Mutations in an antibody Fv modelled against a bacterial DUF4258 domain-containing protein

Target sequence: MGSPEYVLTQHAREVLEKRGIPLEWIERALAFPETVEKDRVDPSLEHRLVRIPERGKVLRVVVNPKPHPMRVVTVFLDQRVVL

Starting Fv, numbered sequentially along each chain (H: heavy, L: light; target residues carry no prefix): VH: DVQLQESGPSLVKPSQTLSLTCSVTGDSVSSGRRSWIRKFPGNRLEYMGYVNSLGKTNYNPSLKSRISITRDTSKNQYYLDLNSVTTEDTATYYCANFFFDYWGQGTLVTVSA VL: DIVLTQSPATLSVTPGNSVSLSCRASQSVDRYLHWYQQKSHESPRLLIKAATQRVSGIPSRFSGSGSGTDFTLSINSVETEDFGMYFCQQLLSLPTTFGGGTKLEIK

Modelled complex:
Amino acid sequence: MGSPEYVLTQHAREVLEKRGIPLEWIERALAFPETVEKDRVDPSLEHRLVRIPERGKVLRVVVNPKPHPMRVVTVFLDQRVVL
Amino acid sequence: DVQLQESGPSLVKPSQTLSLTCSVTGDSVSSGRRSWIRKFPGNRLEYMGYVNSLGKTNYNPSLKSRISITRDTSKNQYYLDLNSVTTEDTATYYCANFFFDYWGQGTLVTVSA
Amino acid sequence: DIVLTQSPATLSVTPGNSVSLSCRASQSVDRYLHWYQQKSHESPRLLIKAATQRVSGIPSRFSGSGSGTDFTLSINSVETEDFGMYFCQQLLSLPTTFGGGTKLEIK
């Protein structure tokens, strides 16, 4: 399975800037997710989770994987999750 | 399905600028990070830098004053410019995607007086 | 920069035997380590991503293990097409860096 190509929605770009999330962390989650979950409401979306060793936290990236390139919808550090 | 192909001169004189093109097919050049790597004689690999999906660059500090990576979305290409080359820049140059699972075929660039 | 030290520099093996190649990082890279094979006059070929995840299409005789600072690429029952150079790469810290390589050659 090759590396996914992706684009960010306008919302995802705004969230990255506002929250200071490096694009590199999103790319880790897209390439090396530790857990993948289906979105509870929208079946076209999935959540890719990865530990961020630099911060000791988990990054949650919400993506629509069906289109090519796949579409990153939003991202955040999820304080509730331990991997 | 993603393909990368390097093109450019195979011989460059010292003090000139080395300029290479990576042509991308099967995906958009802006759909992720686009990298340049080189391999010296003796099998040492060196990451040179990238341009990412937002157009921002990151360069290996060892090359920072000499390197520029750019892209042209209308041609679906990205580029390497390395200024003020010396014989120590003789290497095979590769373009690669952001997970390094797609590499171009490589192009040997010799820097010789 | 994170230095990756690969050992041995050269490994001679008779086909059919199994080998292990070592990559040691100067500081933890967690699981963000790739393994590559490169044969003469070819581009590097990604074998293992994220320390342990075999890339689709790579034969099952290749496996990766380790995390943190000590990593191993194992080749069970080496075949003649496996001879060549093997490199590790860390992707946790920029600039991403490569090991010096291990040459796998026929004994």
């Amino acid at each position: 399975m090759g590396s996914p190509e992706y684009v960010l929605t306008q919302h995802a770009r705004e969230v990255l800037e506002k929250r200071g999330i490096p694009l590199e962390w999103i790319e880790r989650a897209l390439a090396f997710p530790e857990t993948v979950e289906k979105d509870r409401v929208d079946p076209s979306l999935e959540h890719r989770l990865v530990r961020i060793p630099e911060r000791g936290k988990v990054l949650r990236v919400v993506v629509n994987p069906k289109p090519h390139p796949m579409r990153v919808v939003t991202v955040f550090l999820d304080q509730r999750v331990v991997l | 399905d993603v393909q990368l192909q390097e093109s450019g001169p195979s011989l460059v004189k010292p003090s000139q600028t080395l300029s290479l093109t990576c042509s991308v097919t099967g995906d958009s050049v802006s759909s992720g990070r686009r990298s340049w790597i080189r391999k010296f004689p003796g099998n040492r690999l060196e990451y040179m830098g990238y341009v990412n999906s937002l157009g921002k660059t990151n360069y290996n500090p060892s090359l920072k004053s000499r390197i520029s990576i750019t892209r042209d979305t209308s041609k679906n290409q990205y580029y390497l410019d390395l200024n003020s080359v010396t014989t120590e820049d003789t290497a095979t140059y590769y373009c690669a995607n952001f997970f390094f699972d797609y590499w171009g075929q490589g192009t040997l660039v010799t820097v010789s007086a | 920069d994170i230095v990756l030290t690969q050992s041995p520099a050269t490994l001679s093996v008779t086909p059919g035997n199994s080998v292990s190649l070592s990559c040691r990082a100067s500081q933890s890279v967690d699981r963000y380590l790739h393994w590559y094979q490169q044969k003469s006059h070819e581009s590097p070929r990604l074998l293992i991503k994220a320390a342990t995840q075999r890339v689709s299409g790579i034969p099952s005789r290749f496996s990766g293990s380790g995390s943190g600072t000590d990593f191993t690429l194992s080749i069970n029952s080496v075949e003649t097409e496996d001879f060549g150079m093997y490199f590790c790469q860390q992707l946790l810290s920029l600039p991403t860096t490569f090991g010096g390589g291990t040459k796998l050659e026929i004994k």

All structures and changes in binding described here came from computational prediction and were not measured in the lab.

Design 1. L:leucine 94 to serine was favored by the calculation. Neither side chain at this CDR-L3 position had a steady contact with the target, and the only new contact was elsewhere, between L:Ser56 and Met1. The contacts did not clearly explain the gain. The mutation was carried forward into the parent sequence.

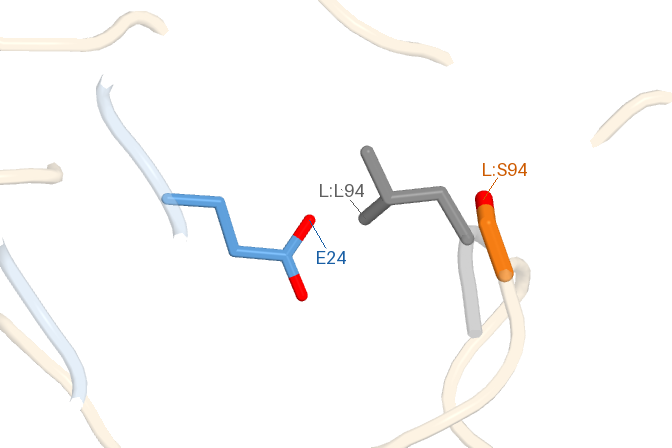
L:leucine 94 to serine near Glu24, with the old side chain in gray, the new one in orange and target residues in blue. Dashes in these pictures mark polar contacts in a single prediction; the discussion ignores those that don't recur across predictions.

Design 2. With L:lysine 49 to methionine, predicted affinity decreased sharply. This framework lysine had hydrogen-bonded to the Ala31 backbone and lain against Phe32. Methionine, which has no amine to donate that bond, lost both contacts and touched Met1 instead. New heavy-chain contacts with Leu8 and Ser3 apparently could not compensate, and the lysine was kept.

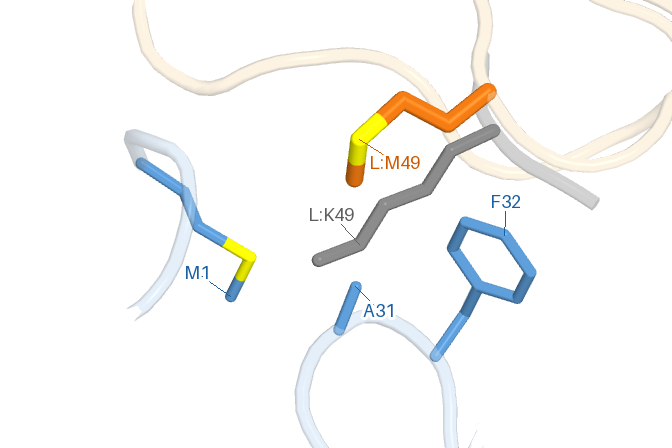
L:lysine 49 to methionine, shown with Met1, Ala31 and Phe32.

Design 3. H:phenylalanine 98 to isoleucine was superior by the score. The CDR-H3 phenylalanine had touched Ser3, Pro4, Tyr6, Glu27, Leu30 and Ala31, and its backbone had hydrogen-bonded to Ser3. Isoleucine made no lasting contact, and L:Arg31 lost its hydrogen bond to the Phe32 backbone. These losses did not account for an improvement, although a smaller side chain may have let the loop settle more easily. This design became the parent sequence.

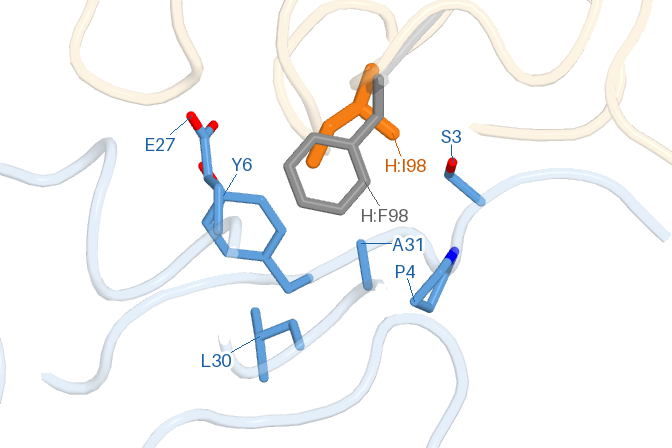
H:phenylalanine 98 to isoleucine, shown with Ser3, Pro4, Tyr6, Glu27, Leu30 and Ala31.

Design 4. L:aspartate 30 to asparagine was strongly disfavored by the calculation. In CDR-L1, the aspartate had formed a salt bridge with Arg51 and rested against Pro53, whereas the mutant could not be placed reliably on the target. Asparagine has nearly the same shape but no charge, which pointed to the carboxylate as the important feature. The parent sequence stood.

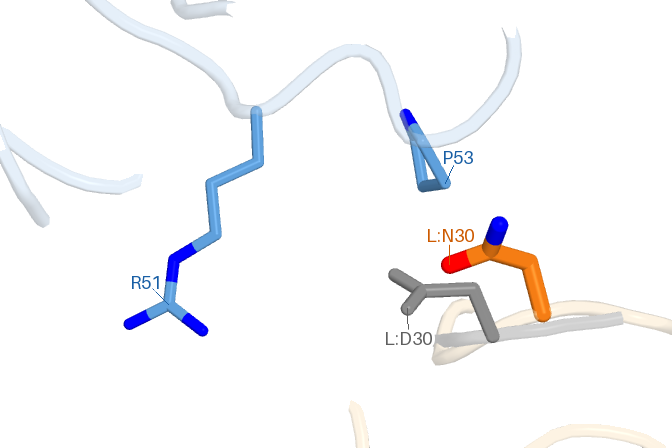
L:aspartate 30 to asparagine, shown with Arg51 and Pro53.

Design 5. H:serine 53 to glycine was expected to give a much weaker binder. The CDR-H2 serine had both touched and hydrogen-bonded to Tyr6, and no dependable complex emerged without it. Glycine removed the hydroxyl and added backbone freedom, either of which could have loosened the hold on this target strand. Serine was retained.

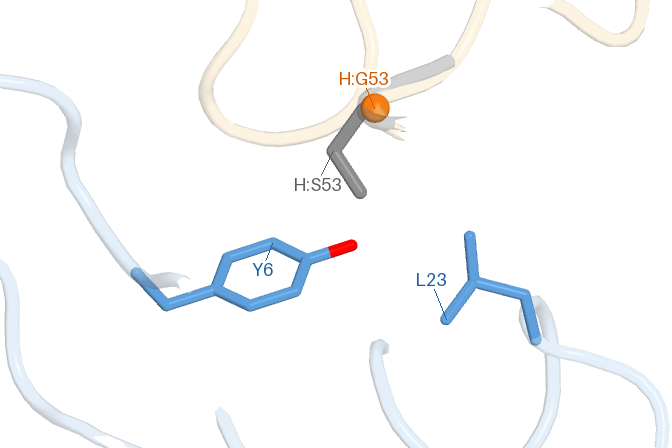
H:serine 53 to glycine, shown with Tyr6 and Leu23.

Design 6. After L:aspartate 30 to threonine, the modelled interface deteriorated severely. The binding position became uncertain, so the threonine's contacts could not be read. A neutral hydroxyl was presumably no substitute for a negative charge opposite Arg51, and the mutation was dropped.

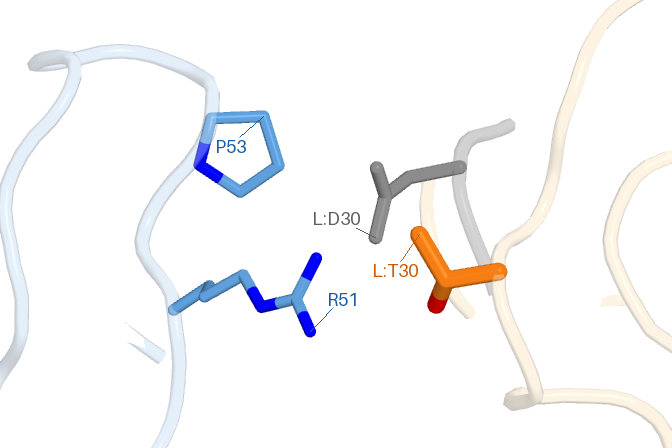
L:aspartate 30 to threonine, shown with Arg51 and Pro53.

Design 7. H:serine 31 to asparagine together with L:aspartate 30 to serine was far inferior by the score. H:Ser31, in CDR-H1, had touched Glu5 and shared a backbone-to-backbone hydrogen bond with Tyr6. The double mutant had no well-defined placement. Removal of the salt bridge to Arg51 was the likelier cause, given designs 4 and 6, but the two effects could not be separated. Neither mutation was kept from this design.

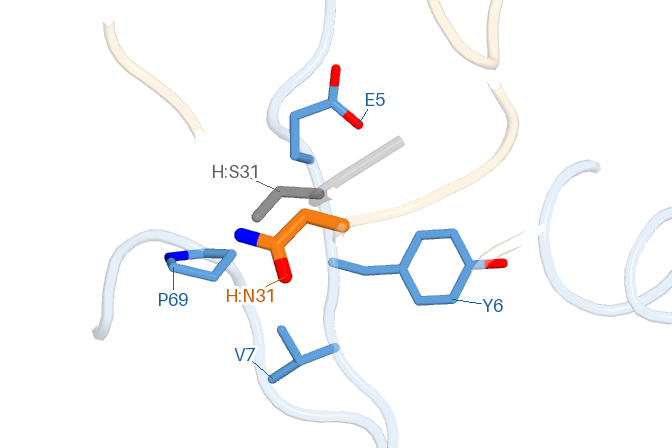
H:serine 31 to asparagine, shown with Glu5, Tyr6, Val7 and Pro69.

Design 8. Combining H:isoleucine 98 to tyrosine with L:aspartate 30 to serine lowered predicted affinity greatly. The model could not settle on a complex. Tyrosine restored an aromatic ring where isoleucine had made no steady contact, while serine again removed the partner of Arg51. The lost charge might have been enough on its own, so little was learned about the tyrosine. The parent sequence was unchanged.

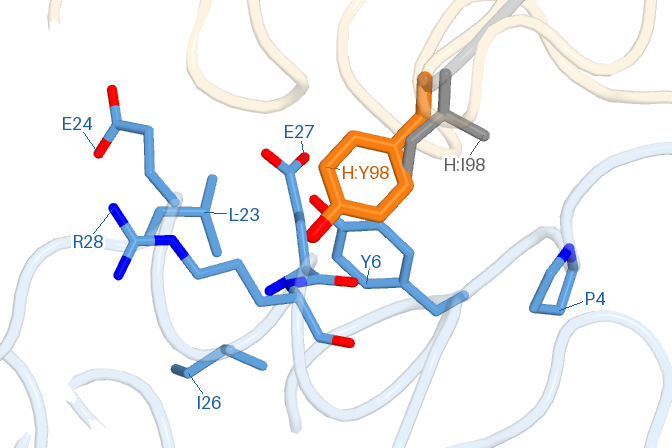
H:isoleucine 98 to tyrosine, overlaid on the parent's pose, with Pro4, Tyr6, Leu23, Glu24, Ile26, Glu27 and Arg28.

Design 9. H:arginine 34 to tyrosine was disfavored by the calculation. The CDR-H1 arginine had formed a salt bridge with Glu5, and the uncharged tyrosine found no steady partner. L:Gln53 also lost its contact with Phe32 and its hydrogen bond to the Pro33 backbone, although L:Arg31 regained its bond to the Phe32 backbone. Glu5 appeared to be better served by a positive neighbor, and arginine stayed.

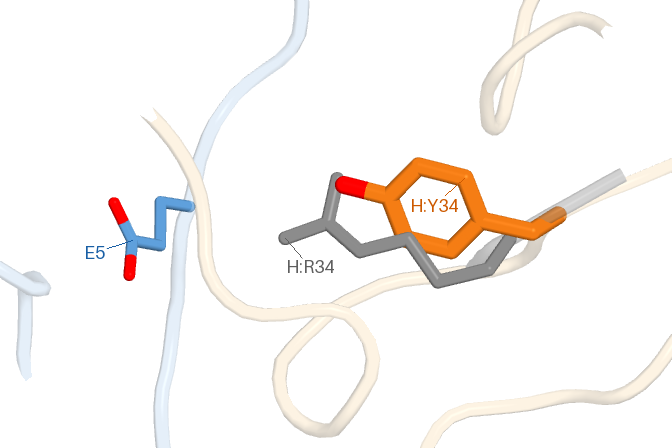
H:arginine 34 to tyrosine, shown with Glu5.

Design 10. H:aspartate 101 to serine left predicted affinity essentially unchanged. In the parent sequence this CDR-H3 aspartate only grazed Ser3, and serine had no persistent contact. The hydrogen bond from L:Arg31 to the Phe32 backbone appeared here too, without evident benefit. The charge at H:101 seemed dispensable, but the mutation was not adopted.

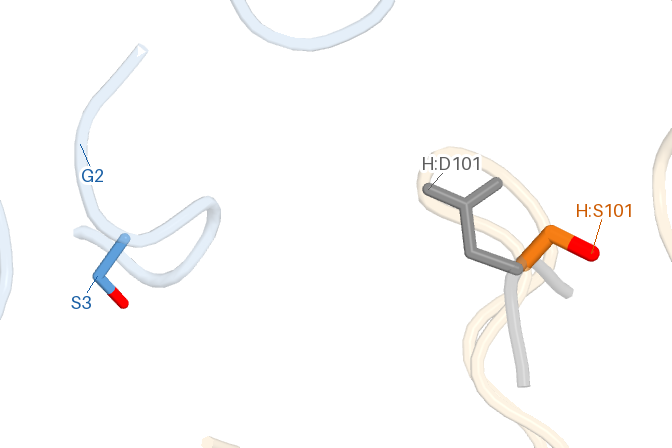
H:aspartate 101 to serine, shown with Gly2 and Ser3.

Design 11. H:glycine 32 to threonine with H:isoleucine 98 to threonine was expected to be a weaker binder. The CDR-H1 glycine had only brushed Glu5 and Tyr6, whereas H:Thr32 hydrogen-bonded to the Pro4 backbone. H:Thr98 touched Glu27 and made a backbone hydrogen bond to Ser3. Further contacts formed with Pro4, Arg28 and Phe32, but Glu5 lost its salt bridge with H:Arg34 and its contact with H:Val2, and L:Lys49 lost its bond to Ala31. As designs 2 and 9 hinted, those interactions may have been worth more than the new ones. Neither threonine could be singled out, and both were discarded.

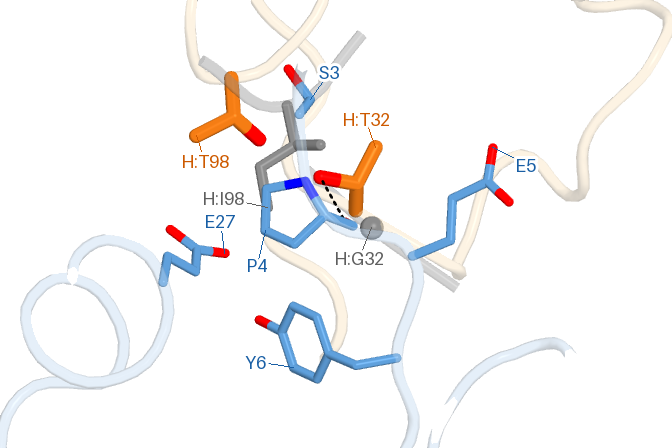
H:glycine 32 to threonine and H:isoleucine 98 to threonine, shown with Ser3, Pro4, Glu5, Tyr6 and Glu27.

Design 12. L:alanine 50 to phenylalanine made the modelled interface deteriorate drastically. The CDR-L2 alanine had sat against Phe32, which was also flanked by L:Tyr32, L:His34 and L:Lys49. The mutant gave no trustworthy binding geometry. A second ring probably crowded the space that the target's own ring occupied, and alanine remained.

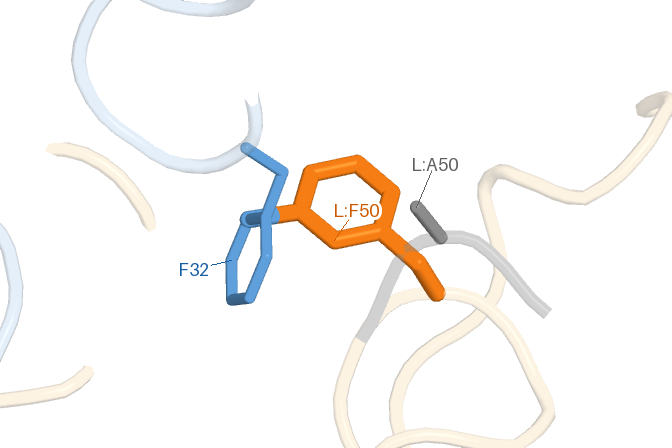
L:alanine 50 to phenylalanine, shown with Phe32.

Design 13. H:aspartate 101 to leucine plus L:tyrosine 32 to aspartate was heavily disfavored by the calculation. H:Asp101 had been marginal, but L:Tyr32 in CDR-L1 had spanned Arg28, Phe32, Val50 and Pro53 and hydrogen-bonded to the Arg51 backbone. The mutant's placement was unresolved. A short carboxylate could hardly cover that largely nonpolar patch, making it the more plausible cause, though the leucine was never tested alone. The parent sequence was retained.

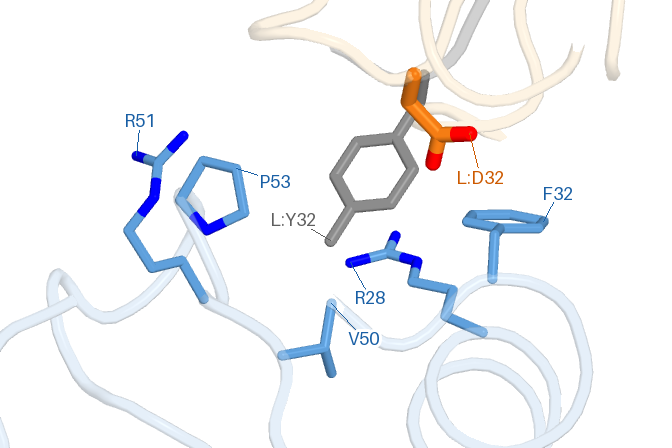
L:tyrosine 32 to aspartate, superimposed on the parent's pose, with Arg28, Phe32, Val50, Arg51 and Pro53.

Design 14. Predicted affinity decreased steeply with H:phenylalanine 99 to glycine. This CDR-H3 ring had lain against Glu27 in the target helix and Phe32 just beyond it. With glycine, the Fv had no reliable position. Deleting the ring likely left a gap and made the loop more flexible, so the mutation was not taken further.

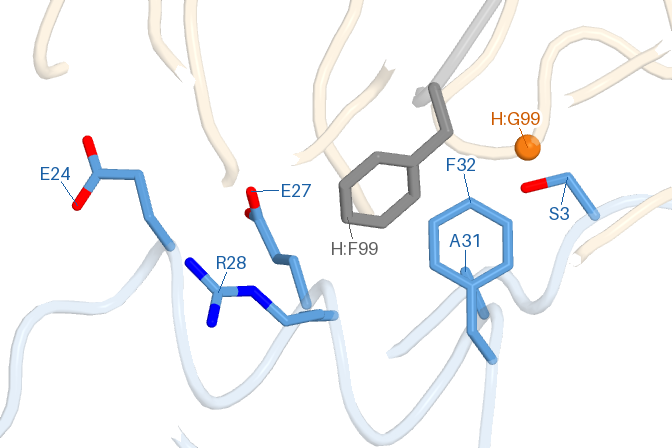
H:phenylalanine 99 to glycine, shown with Ser3, Glu24, Glu27, Arg28, Ala31 and Phe32.

Design 15. L:aspartate 30 to leucine was much inferior by the score. Leucine might in principle have suited Pro53, but it could not pair with Arg51, and no convincing complex was obtained. Polar and nonpolar replacements had now fared alike, supporting a need for the negative charge. Aspartate was kept.

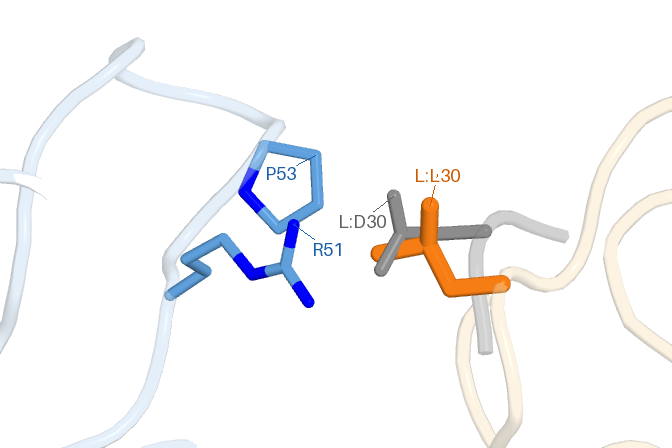
L:aspartate 30 to leucine, shown with Arg51 and Pro53.

Design 16. L:leucine 92 to lysine was expected to yield a far weaker binder. The CDR-L3 leucine had made a nonpolar contact with Pro53, while the lysine mutant's docking was uncertain. The mutation probably gave up that fit and brought a positive charge near Arg28. Leucine stayed in the parent sequence.

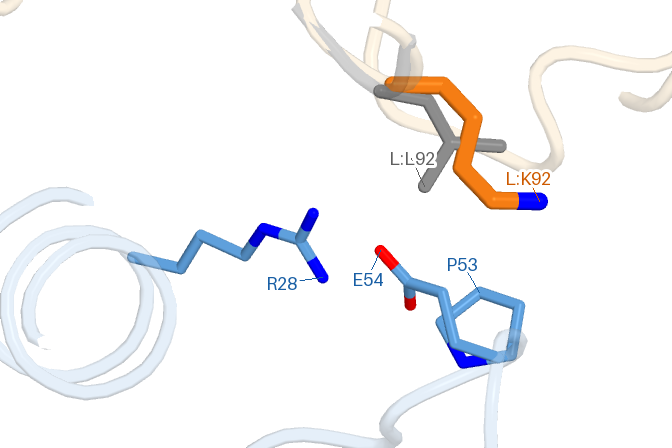
L:leucine 92 to lysine, laid over the parent's pose, with Arg28, Pro53 and Glu54.

Design 17. H:arginine 33 to tyrosine caused a large deterioration of the modelled interface. The CDR-H1 arginine had lain along Glu27 and formed a salt bridge with it. The model gave the mutant no clear binding mode. A neutral ring seemed poorly matched to a helix face bearing Glu24 and Glu27, and the mutation was set aside.

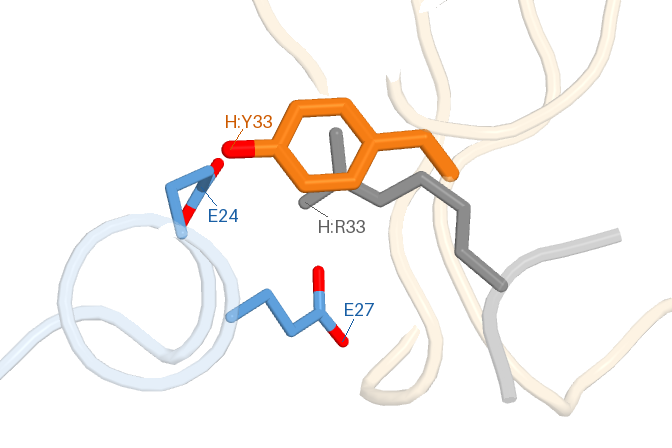
H:arginine 33 to tyrosine, shown with Glu24 and Glu27.

Design 18. With H:serine 31 to asparagine and H:asparagine 52 to aspartate, predicted affinity increased. H:Asn31 preserved the backbone hydrogen bond with Tyr6 and touched Val7 in place of Glu5. In CDR-H2, H:Asp52 lay against Leu23 as the asparagine had. H:Phe100 gained contact with Tyr6 and L:Arg31 bonded to the Phe32 backbone, while H:Asp27 lost its contact with Glu5 and L:Gln53 its contact with Phe32. The gain could not be assigned to either mutation, but it reinforced the suspicion that design 7 had suffered from losing L:Asp30. Both mutations were carried forward.

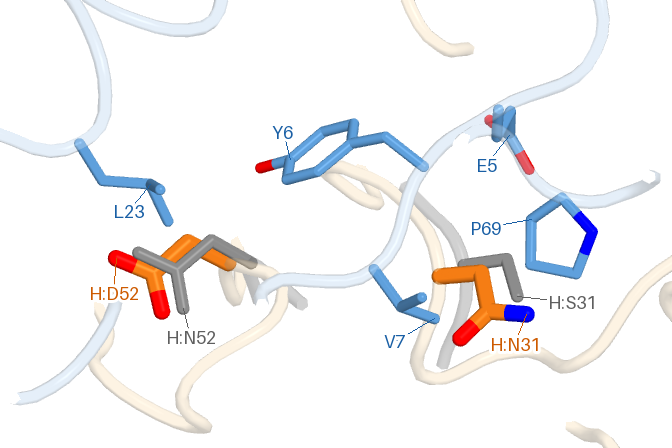
H:serine 31 to asparagine and H:asparagine 52 to aspartate, shown with Glu5, Tyr6, Val7, Leu23 and Pro69.

Design 18 was the best overall, combining L:Ser94, H:Ile98, H:Asn31 and H:Asp52. It was far superior to the starting Fv by the score, and its interface was modelled with confidence.

Final sequence: VH: DVQLQESGPSLVKPSQTLSLTCSVTGDSVSNGRRSWIRKFPGNRLEYMGYVDSLGKTNYNPSLKSRISITRDTSKNQYYLDLNSVTTEDTATYYCANIFFDYWGQGTLVTVSA VL: DIVLTQSPATLSVTPGNSVSLSCRASQSVDRYLHWYQQKSHESPRLLIKAATQRVSGIPSRFSGSGSGTDFTLSINSVETEDFGMYFCQQLLSSPTTFGGGTKLEIK

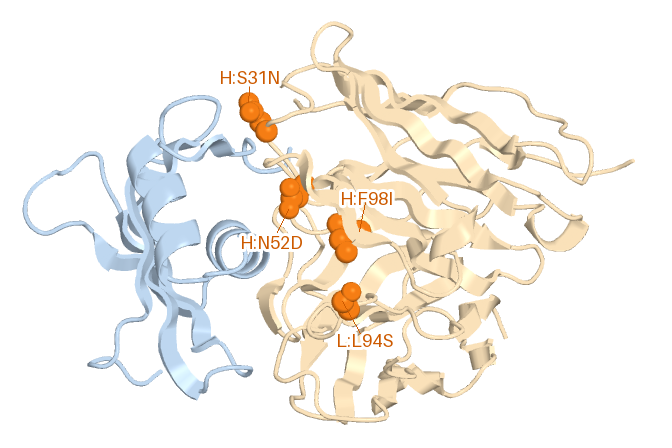
The final complex, with the target in pale blue, the Fv in pale orange and side chains that differ from the start as orange spheres.

Against this target, the predictions favored complementary charges: aspartate at L:30 opposite Arg51, arginine at H:33 opposite Glu24 and Glu27, and arginine at H:34 opposite Glu5. Around Phe32 and Pro53 they favored a close fit, with aromatic rings at H:99 and probably L:32, a small side chain at L:50, leucine at L:92, and lysine at L:49 to bond to the Ala31 backbone. At Tyr6, the best model kept the serine at H:53 and the backbone hydrogen bond from H:31.

The computed gains came from leaving these interactions intact while changing L:94, H:98, and H:31 together with H:52, and H:101 tolerated serine. The predictions argued against neutralizing the salt bridges, stripping side chains to glycine, adding bulk beside Phe32 or replacing the nonpolar contacts at Pro53 with charges. Additional contacts alone did not guarantee higher predicted affinity.